# Antibody Fv variants against a Streptomyces carrier domain-containing protein

Target, a carrier domain-containing protein from Streptomyces: MDAEREARIAEVAVKARPLWAEHRDSGVLQEFLKEIGCDSVDAVMVTRQVVKCSLGEAQEMFLTAPCRATELAAHNALMDALERSQGAT

Starting Fv, with heavy (HC) and light (LC) chains each numbered sequentially: VH: EVQLVESGGGLVQPGGSLRLSCAASGFTLDKYYIHWVRQAPGKGLEWVAKILLEYGLKYYADSVKGRFTISADTSKNTAYLQMNSLRAEDTAVYYCSRSEFGPYSSILKYWGQGTLVTVSS VL: DIQMTQSPSSLSASVGDRVTITCRASQDIGNNLAWYQQKPGKAPKLLIYSADTLQSGVPSRFSGSRSGTDFTLTISSLQPEDFATYYCQQTISAPPSTFGQGTKVEIK

Folding the sequences together gives this model.
């Protein structure tokens, strides 16, 4: 991960921390991150820092947020396709 | 009272298939992770799979990917583990367990009694 | 994958002894570690989560601690009902969730 991305994640995390502290709600946090234009990687990394959780937990919060339904559907479609390919062999 | 009851274990030949059930009561299963954890005779615990049905999220241990499929049915409040291409090393007591959604999603507070699967010729 | 190594594999102690069981993670997992107790023929029982948080209903003689990637379960005064096998579990990665190989505690 390059220095520009790290700096951007840190800057966004500063702005997101008060929102998380006030609401403690993943949907609110993820809506903010989407509104300011964070891609999937940035949103997950900011979530990990702000919530102070594991990377897997941060990805789960991202994928299960209402505003990320498109990303969840794409993730599940990929996982389903991989299961069919593995089960076929 | 939260309860989990496994069923469907038995004796099966290598290469065979078996479907385990985990019947849940005291909660609606779709909002929680349901896990399968197995324990070979005289051995330790091995996590196998988990599902969060509300979101369709499924995860598998590398040792079972491509052979096992986790699923659930909300109308029966039951999770399932379909085990195909069974091998001798799959012989174990299989437990289902529930964890919370969110920060404690891997912490296994509630467990069933287990069901024995024996894979032998 | 994250490997969890428990030590010792077994130990014997007398009632009243202080017992210490160690679990080492192959990489940094923060405080994302749980401890379970399992008696013969029974499902595991959660004792401790988040490295040092005691589950409700668990006796206060059980405690957990962390130093880097080394985690310790301590029983301050061993009781007869504490003979069991103890497992650690890393709780940081979505999958696979990895357990240590277990530590059997026998009462002398």
């Amino acid at each position: 991960m390059d220095a520009e991305r790290e700096a951007r994640i840190a800057e966004v995390a500063v702005k997101a921390r008060p929102l998380w502290a006030e609401h403690r709600d993943s949907g609110v946090l993820q809506e903010f991150l989407k509104e300011i234009g964070c891609d999937s990687v940035d949103a997950v990394m900011v979530t990990r820092q702000v919530v102070k959780c594991s990377l897997g937990e941060a990805q789960e919060m991202f994928l299960t947020a209402p505003c990320r339904a498109t990303e969840l559907a794409a993730h599940n479609a990929l996982m389903d396709a991989l299961e069919r390919s593995q089960g076929a062999t | 009272e939260v309860q989990l009851v496994e069923s469907g274990g038995g004796l099966v030949q290598p290469g065979g298939s078996l479907r385990l059930s985990c019947a849940a009561s005291g909660f609606t299963l779709d909002k929680y992770y349901i896990h399968w954890v197995r324990q070979a005779p005289g051995k330790g615990l091995e996590w196998v799979a988990k599902i969060l049905l509300e979101y369709g999220l499924k995860y598998y241990a590398d040792s079972v990917k491509g052979r096992f499929t986790i699923s659930a049915d909300t109308s029966k409040n039951t999770a399932y583990l379909q085990m195909n291409s069974l091998r001798a090393e799959d012989t174990a007591v299989y437990y289902c367990s529930r964890s919370e959604f969110g920060p404690y999603s891997s912490i296994l507070k509630y467990w069933g009694q287990g069901t024995l699967v024996t894979v032998s010729s | 994958d994250i490997q969890m190594t428990q030590s010792p594999s077994s130990l014997s102690a007398s009632v009243g002894d202080r017992v210490t069981i160690t679990c080492r993670a192959s990489q940094d997992i923060g405080n994302n570690l749980a401890w379970y107790q399992q008696k013969p023929g029974k499902a595991p029982k959660l004792l401790i989560y988040s490295a040092d948080t005691l589950q409700s209903g668990v006796p206060s003689r059980f405690s957990g601690s962390r130093s880097g990637t080394d985690f310790t379960l301590t029983i301050s005064s061993l009781q007869p009902e504490d003979f069991a096998t103890y497992y650690c579990q890393q709780t940081i990665s979505a999958p696979p969730s990895t357990f240590g190989q277990g530590t059997k505690v026998e009462i002398k």

Every structure and every effect on binding described here comes from computation, not experiment.

## HC CDR-H1 and CDR-H2

The first variant, HC Tyr33Lys, is a better predicted binder than the starting Fv. The model cannot place the starting design on the target with any confidence, so there are no old contacts to compare. The new lysine, in CDR-H1, forms a salt bridge with Glu60 on a target helix, and this charge pair plausibly helps settle the Fv in one orientation. The variant becomes the template for the next mutation.

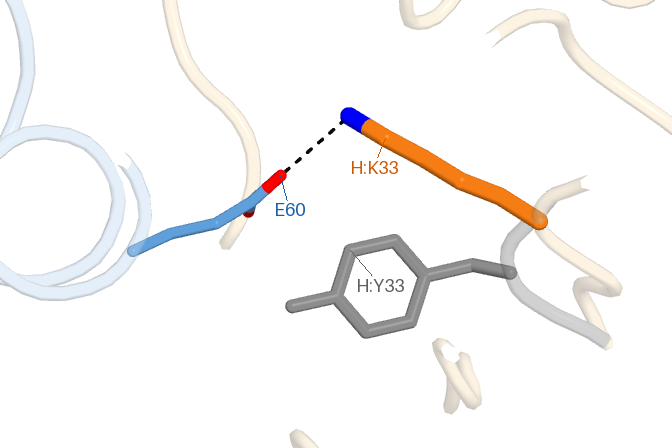
HC Tyr33Lys beside target Glu60, with the old side chain in gray, the new one in orange and the target in blue. These views use one predicted model apiece and draw its polar contacts as dashes; the discussion ignores those that don't recur across predictions.

HC Gly56Glu, in CDR-H2, ranks worse than the template. The glycine only grazes target Asn76, yet with glutamate in its place the model loses confidence in the whole pose. The loop may need glycine's backbone freedom, or there may be no room for a charged side chain. Glycine stays.

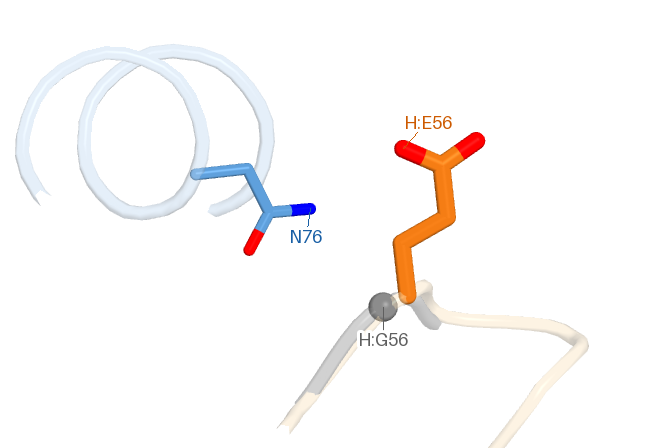
HC Gly56Glu with target Asn76.

## LC CDR-L3

With LC Ile92Glu, the Fv is more likely to bind, by the model. The isoleucine makes only glancing contact with target Lys52, Cys53 and Glu57, and the glutamate has no consistent partner in this structure. The pose shifts: HC Tyr104 gains a hydrogen bond to the backbone of target Val51, while LC Asp28 loses its salt bridge with target Lys52. These contacts do not clearly explain the gain. Glu92 joins the template.

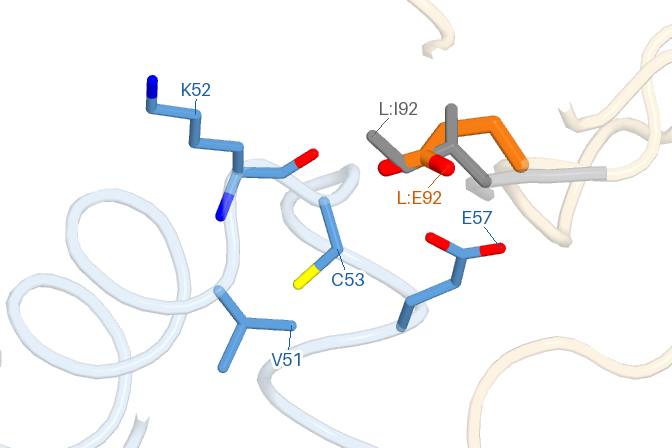
LC Ile92Glu with target Val51, Lys52, Cys53 and Glu57.

## HC residues facing target Glu60

HC Lys33Tyr restores the original residue and ranks better. In place of the lysine's salt bridge, the tyrosine hydrogen-bonds to target Glu60 and rests against it. The pose moves again. In CDR-H3, HC Phe101 now lies against target Glu60 and Thr64, and the HC Gly102 backbone hydrogen-bonds to Glu60. Meanwhile HC Lys50 and Leu52 lose their contacts with Glu60, and HC Leu57 leaves target Leu63.

Lysine is thus preferred at position 33 in the starting background, and tyrosine once LC Glu92 is present. The best side chain apparently depends on the pose that the rest of the Fv supports. The template now differs from the start only by LC Ile92Glu.

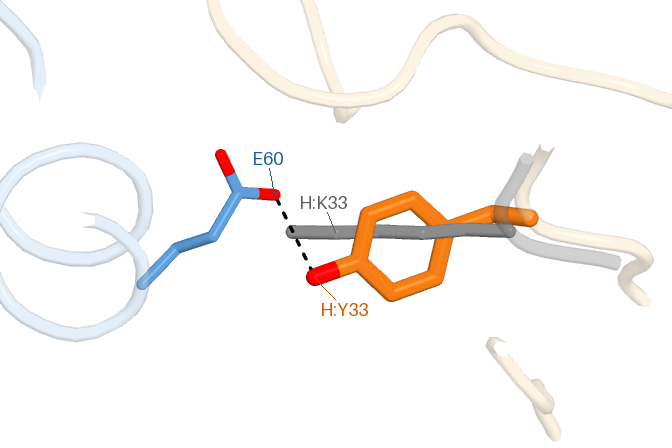
HC Lys33Tyr at target Glu60, with the old binder laid onto the new pose.

HC Gly102Glu gives a poorer predicted binder. The backbone hydrogen bond from glycine to target Glu60 disappears, the glutamate finds no lasting contact, and neighboring HC Phe101 comes away from target Glu60 and Thr64. Added bulk and a negative charge beside an acidic target residue probably displace this part of the loop. The template keeps Gly102.

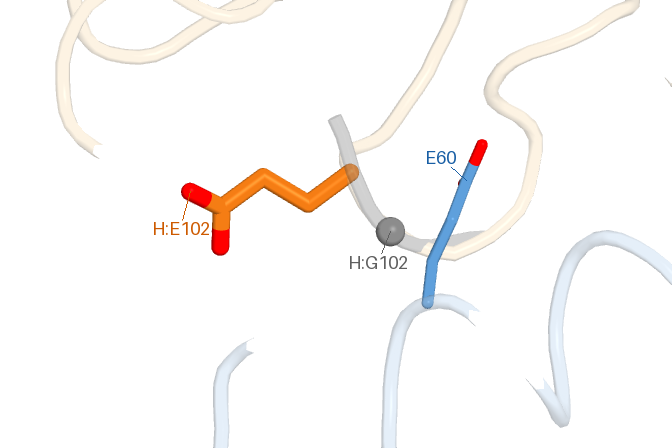
HC Gly102Glu near target Glu60.

## CDR-H2 and the CDR3 loops along the target helices

HC Tyr55Phe ranks about the same as the template. Either ring sits against target Thr64 and Leu72, and the backbone hydrogen bond to target Asn76 persists, so the tyrosine hydroxyl seems dispensable. Elsewhere, LC Glu92 loses a contact it has picked up with target Leu55, at no evident cost. Tyr55 is retained.

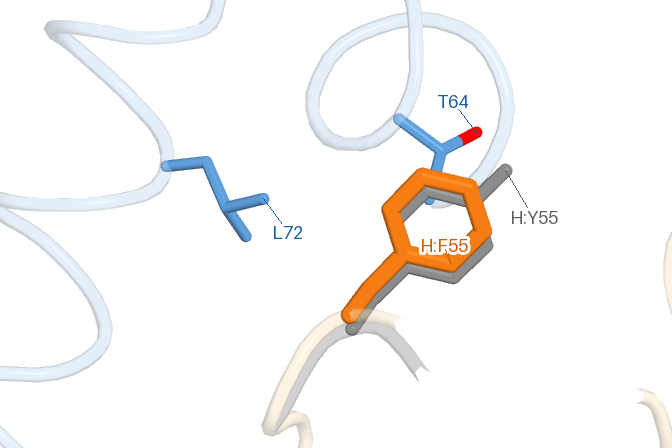
HC Tyr55Phe against target Thr64 and Leu72.

The variant combining HC Lys58Arg, HC Ser105Asn and LC Ser93Asn is a better predicted binder. In CDR-H2, Lys58 merely brushes target Met79 and Glu83. Arg58 lies along Met79, forms salt bridges with target Asp80 and Glu83, and hydrogen-bonds through its backbone to target His75. Arginine's broad guanidinium group is well suited to spanning carboxylates about a helical turn apart.

In CDR-H3, Ser105 offers a backbone hydrogen bond to target Glu57, whereas Asn105 leans on Glu57 and hydrogen-bonds to target Glu60 and the backbone of target Gly56. In CDR-L3, Asn93 reaches target Leu55, where serine has no stable contact. HC Leu57 also settles against target His75, and framework HC Tyr60 against target Met79 and Leu82. This variant alone cannot divide the credit among the three mutations, and all are carried forward.

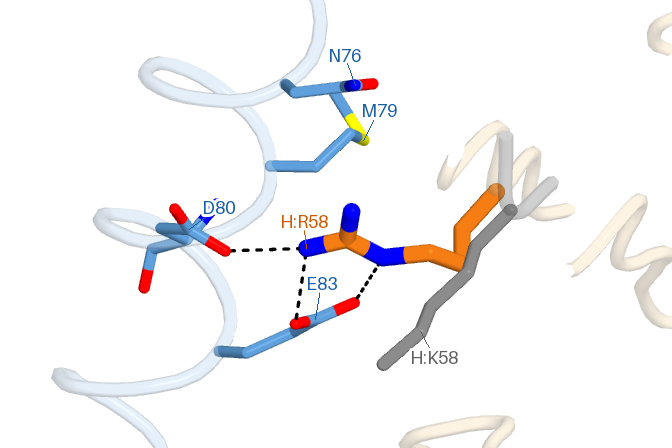
HC Lys58Arg with target Asn76, Met79, Asp80 and Glu83.

HC Leu57Ile leaves the ranking essentially unchanged. Leucine contacts target Leu72 and His75, while isoleucine keeps Leu72 and trades His75 for target Leu63. This largely hydrophobic patch appears to accept either shape, and the template keeps leucine.

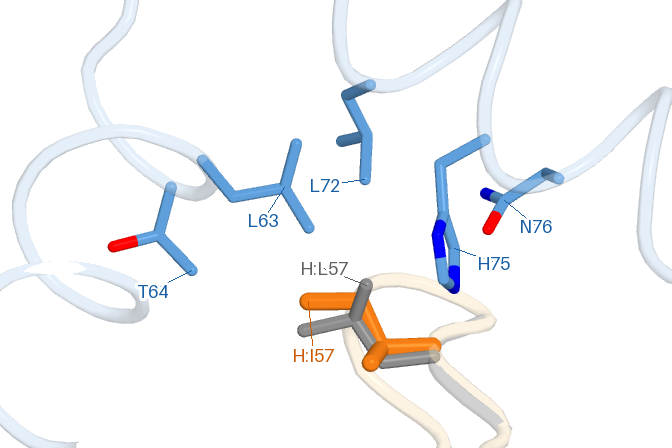
HC Leu57Ile among target Leu63, Thr64, Leu72, His75 and Asn76.

Together, HC Tyr55Thr, Tyr59Trp and Gly102Arg make a far poorer predicted binder. In the template, Tyr55 engages target Thr64, Leu72 and Asn76, Tyr59 rests on target His75, and the Gly102 backbone bonds to target Glu60. The variant has no reliable pose at all. Losing the ring at 55, enlarging the one at 59 or crowding position 102 could each contribute, but their effects cannot be separated. None is kept.

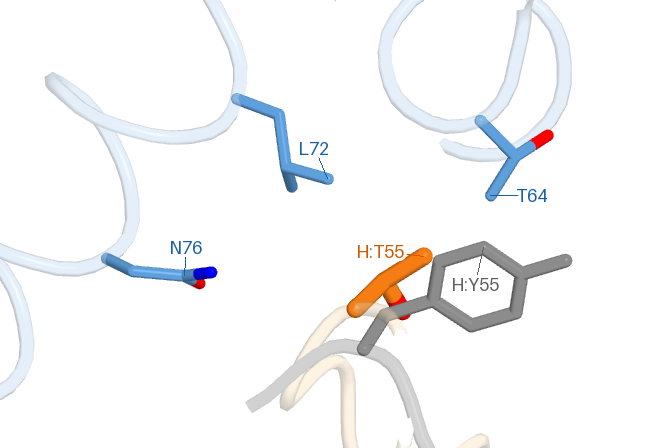
HC Tyr55Thr with target Thr64, Leu72 and Asn76.

HC Tyr33Trp and Phe101Tyr, combined with LC Thr91Ile, rank far worse. Locally, little looks amiss. Trp33 keeps the hydrogen bond and packing with target Glu60. Tyr101 swaps the phenylalanine's packing against target Glu60 and Thr64 for a hydrogen bond to Thr64. Ile91 makes a backbone hydrogen bond to target Ser54, which threonine hardly reaches.

However, the pose shifts. Although HC Tyr59 gains a hydrogen bond to target His75, HC Leu57 loses its packing there and HC Arg58 its backbone bond, and HC Tyr60 lifts off target Met79. The new hydrogen bonds seem not to make up for the loosened fit, though no single mutation can be blamed. The template stands.

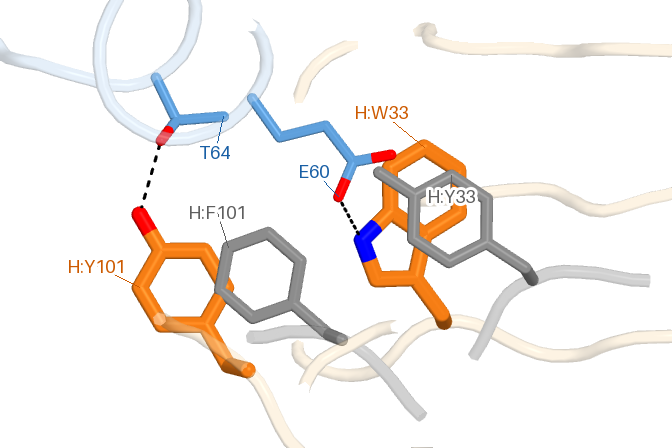
HC Tyr33Trp and Phe101Tyr beside target Glu60 and Thr64.

## HC position 58 and CDR-H3 at the acidic patches

HC Arg58Asn makes the Fv less likely to bind, by the model. The short, neutral asparagine just skims target Met79, giving up the salt bridges to target Asp80 and Glu83 and the backbone bond to target His75. HC Leu57 and Tyr59 also lose their packing against His75, and HC Tyr60 against Met79. Arginine seems to hold this whole stretch against the helix, and it stays.

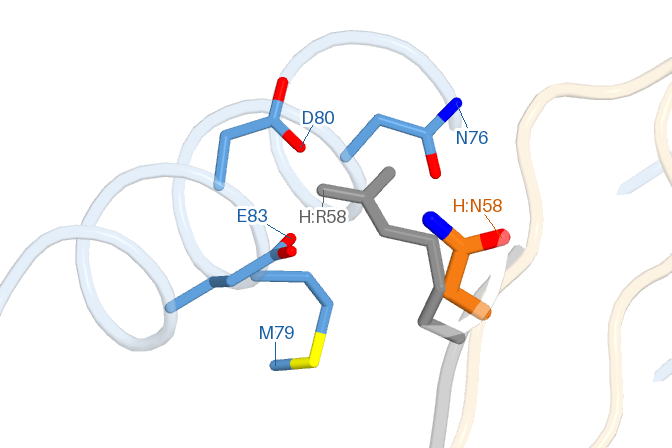
HC Arg58Asn with target Asn76, Met79, Asp80 and Glu83.

For HC Phe101Arg, predicted binding is about level with the template. The ring's packing against target Glu60 and Thr64 gives way to a salt bridge with Glu60, and HC Leu57 gains contact with target Leu63. The exchange looks roughly even, and Phe101 remains.

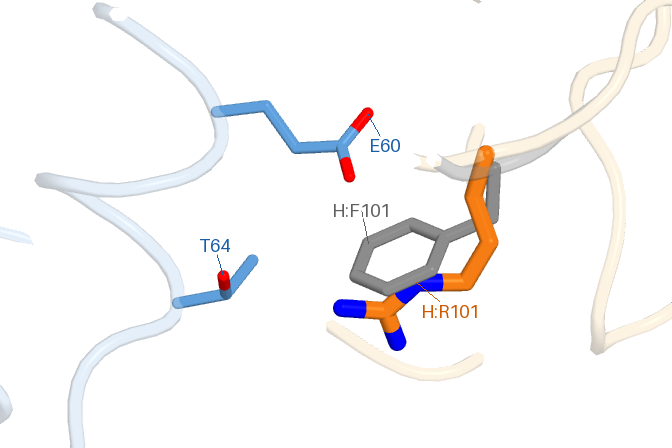
HC Phe101Arg near target Glu60 and Thr64.

HC Tyr104Asp ranks much as the template does. Both residues hydrogen-bond to target Glu57 through the backbone. Aspartate brings a like charge close to Glu57 without an apparent penalty, which suggests that the main chain matters most here. The mutation is not adopted.

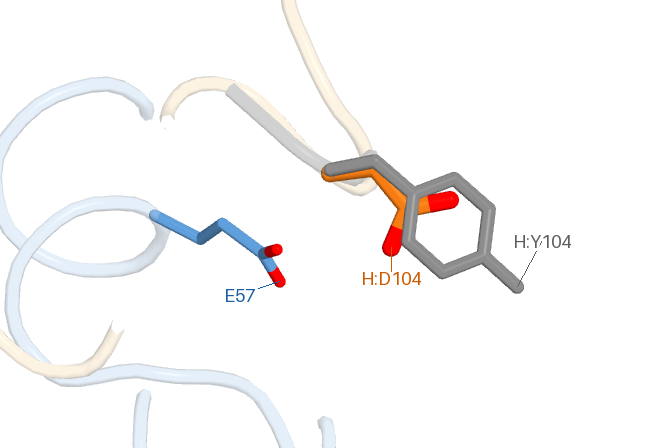
HC Tyr104Asp next to target Glu57.

HC Arg58Thr is a poorer predicted binder. Threonine keeps none of arginine's contacts with target His75, Met79, Asp80 and Glu83, and HC Leu57, Tyr59 and Tyr60 lose the same packing as in the asparagine variant. Both results point to a need for reach and positive charge, so the template keeps Arg58.

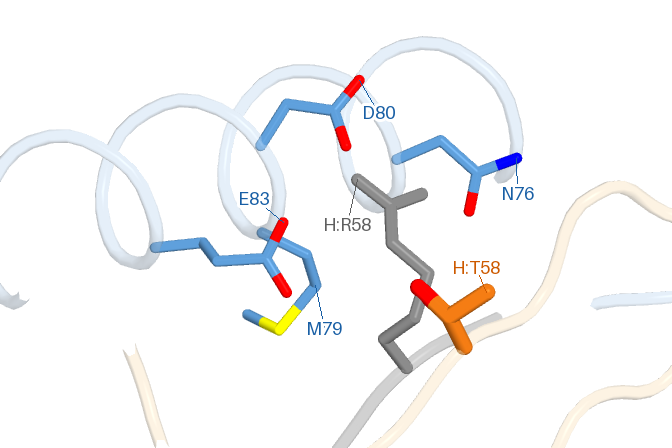
HC Arg58Thr with target Asn76, Met79, Asp80 and Glu83.

HC Tyr104Lys ranks neither clearly better nor worse. The backbone hydrogen bond to target Glu57 survives, but lysine forms no salt bridge, and HC Arg58 loses its backbone bond to target His75. With aromatic, acidic and basic residues faring alike, the side chain at 104 appears to matter little. Tyrosine stays.

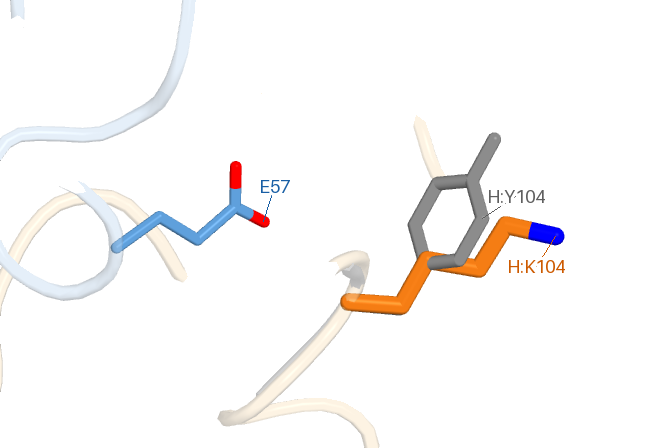
HC Tyr104Lys next to target Glu57.

## The complete interface

The best design carries HC Lys58Arg and Ser105Asn with LC Ile92Glu and Ser93Asn. It ranks far better than the start, and its modelled interface is confident.

Final Fv: VH: EVQLVESGGGLVQPGGSLRLSCAASGFTLDKYYIHWVRQAPGKGLEWVAKILLEYGLRYYADSVKGRFTISADTSKNTAYLQMNSLRAEDTAVYYCSRSEFGPYNSILKYWGQGTLVTVSS VL: DIQMTQSPSSLSASVGDRVTITCRASQDIGNNLAWYQQKPGKAPKLLIYSADTLQSGVPSRFSGSRSGTDFTLTISSLQPEDFATYYCQQTENAPPSTFGQGTKVEIK

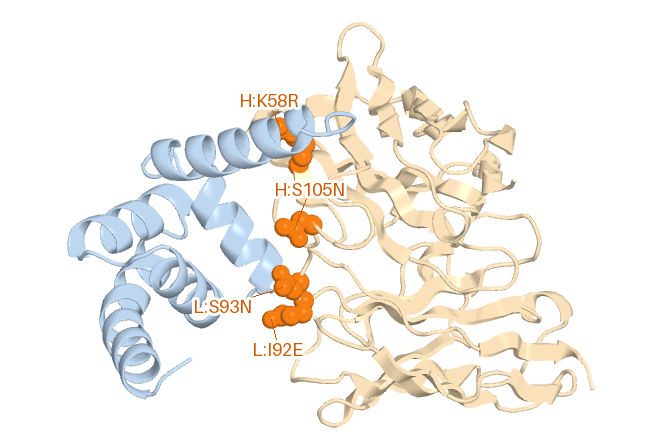
The final complex, with the target in pale blue, the Fv in pale orange and side chains that differ from the start as orange spheres.

Along the target helix bearing Asp80 and Glu83, the predictions favor arginine at HC 58 over short, neutral residues. Nearby, an aromatic ring at HC 55 and leucine or isoleucine at HC 57 suit the surface around target Leu72, while HC Tyr59 covers target His75. The framework extends this contact, with HC Tyr60, Lys65, Phe68 and Thr69 spread along target Met79, Leu82, Glu83 and Gln86.

Around target Glu57 and Glu60, the favored design supplies hydrogen bonds from HC Tyr33, Asn105 and the backbones of residues 102 and 104. HC 101 can offer either phenylalanine packing or an arginine salt bridge, and HC 104 accepts varied side chains. On the light chain, Glu92 ends up in a salt bridge with target Arg48 and hydrogen-bonded to the backbone of target Leu55 and Gly56, with LC Asn93 against Leu55 and LC Asn32 against target Ser54.

The predictions argue against replacing HC Gly56 or Gly102 with glutamate, shortening HC Arg58, or combining mutations that pull HC residues 57 to 60 away from target His75 and Met79.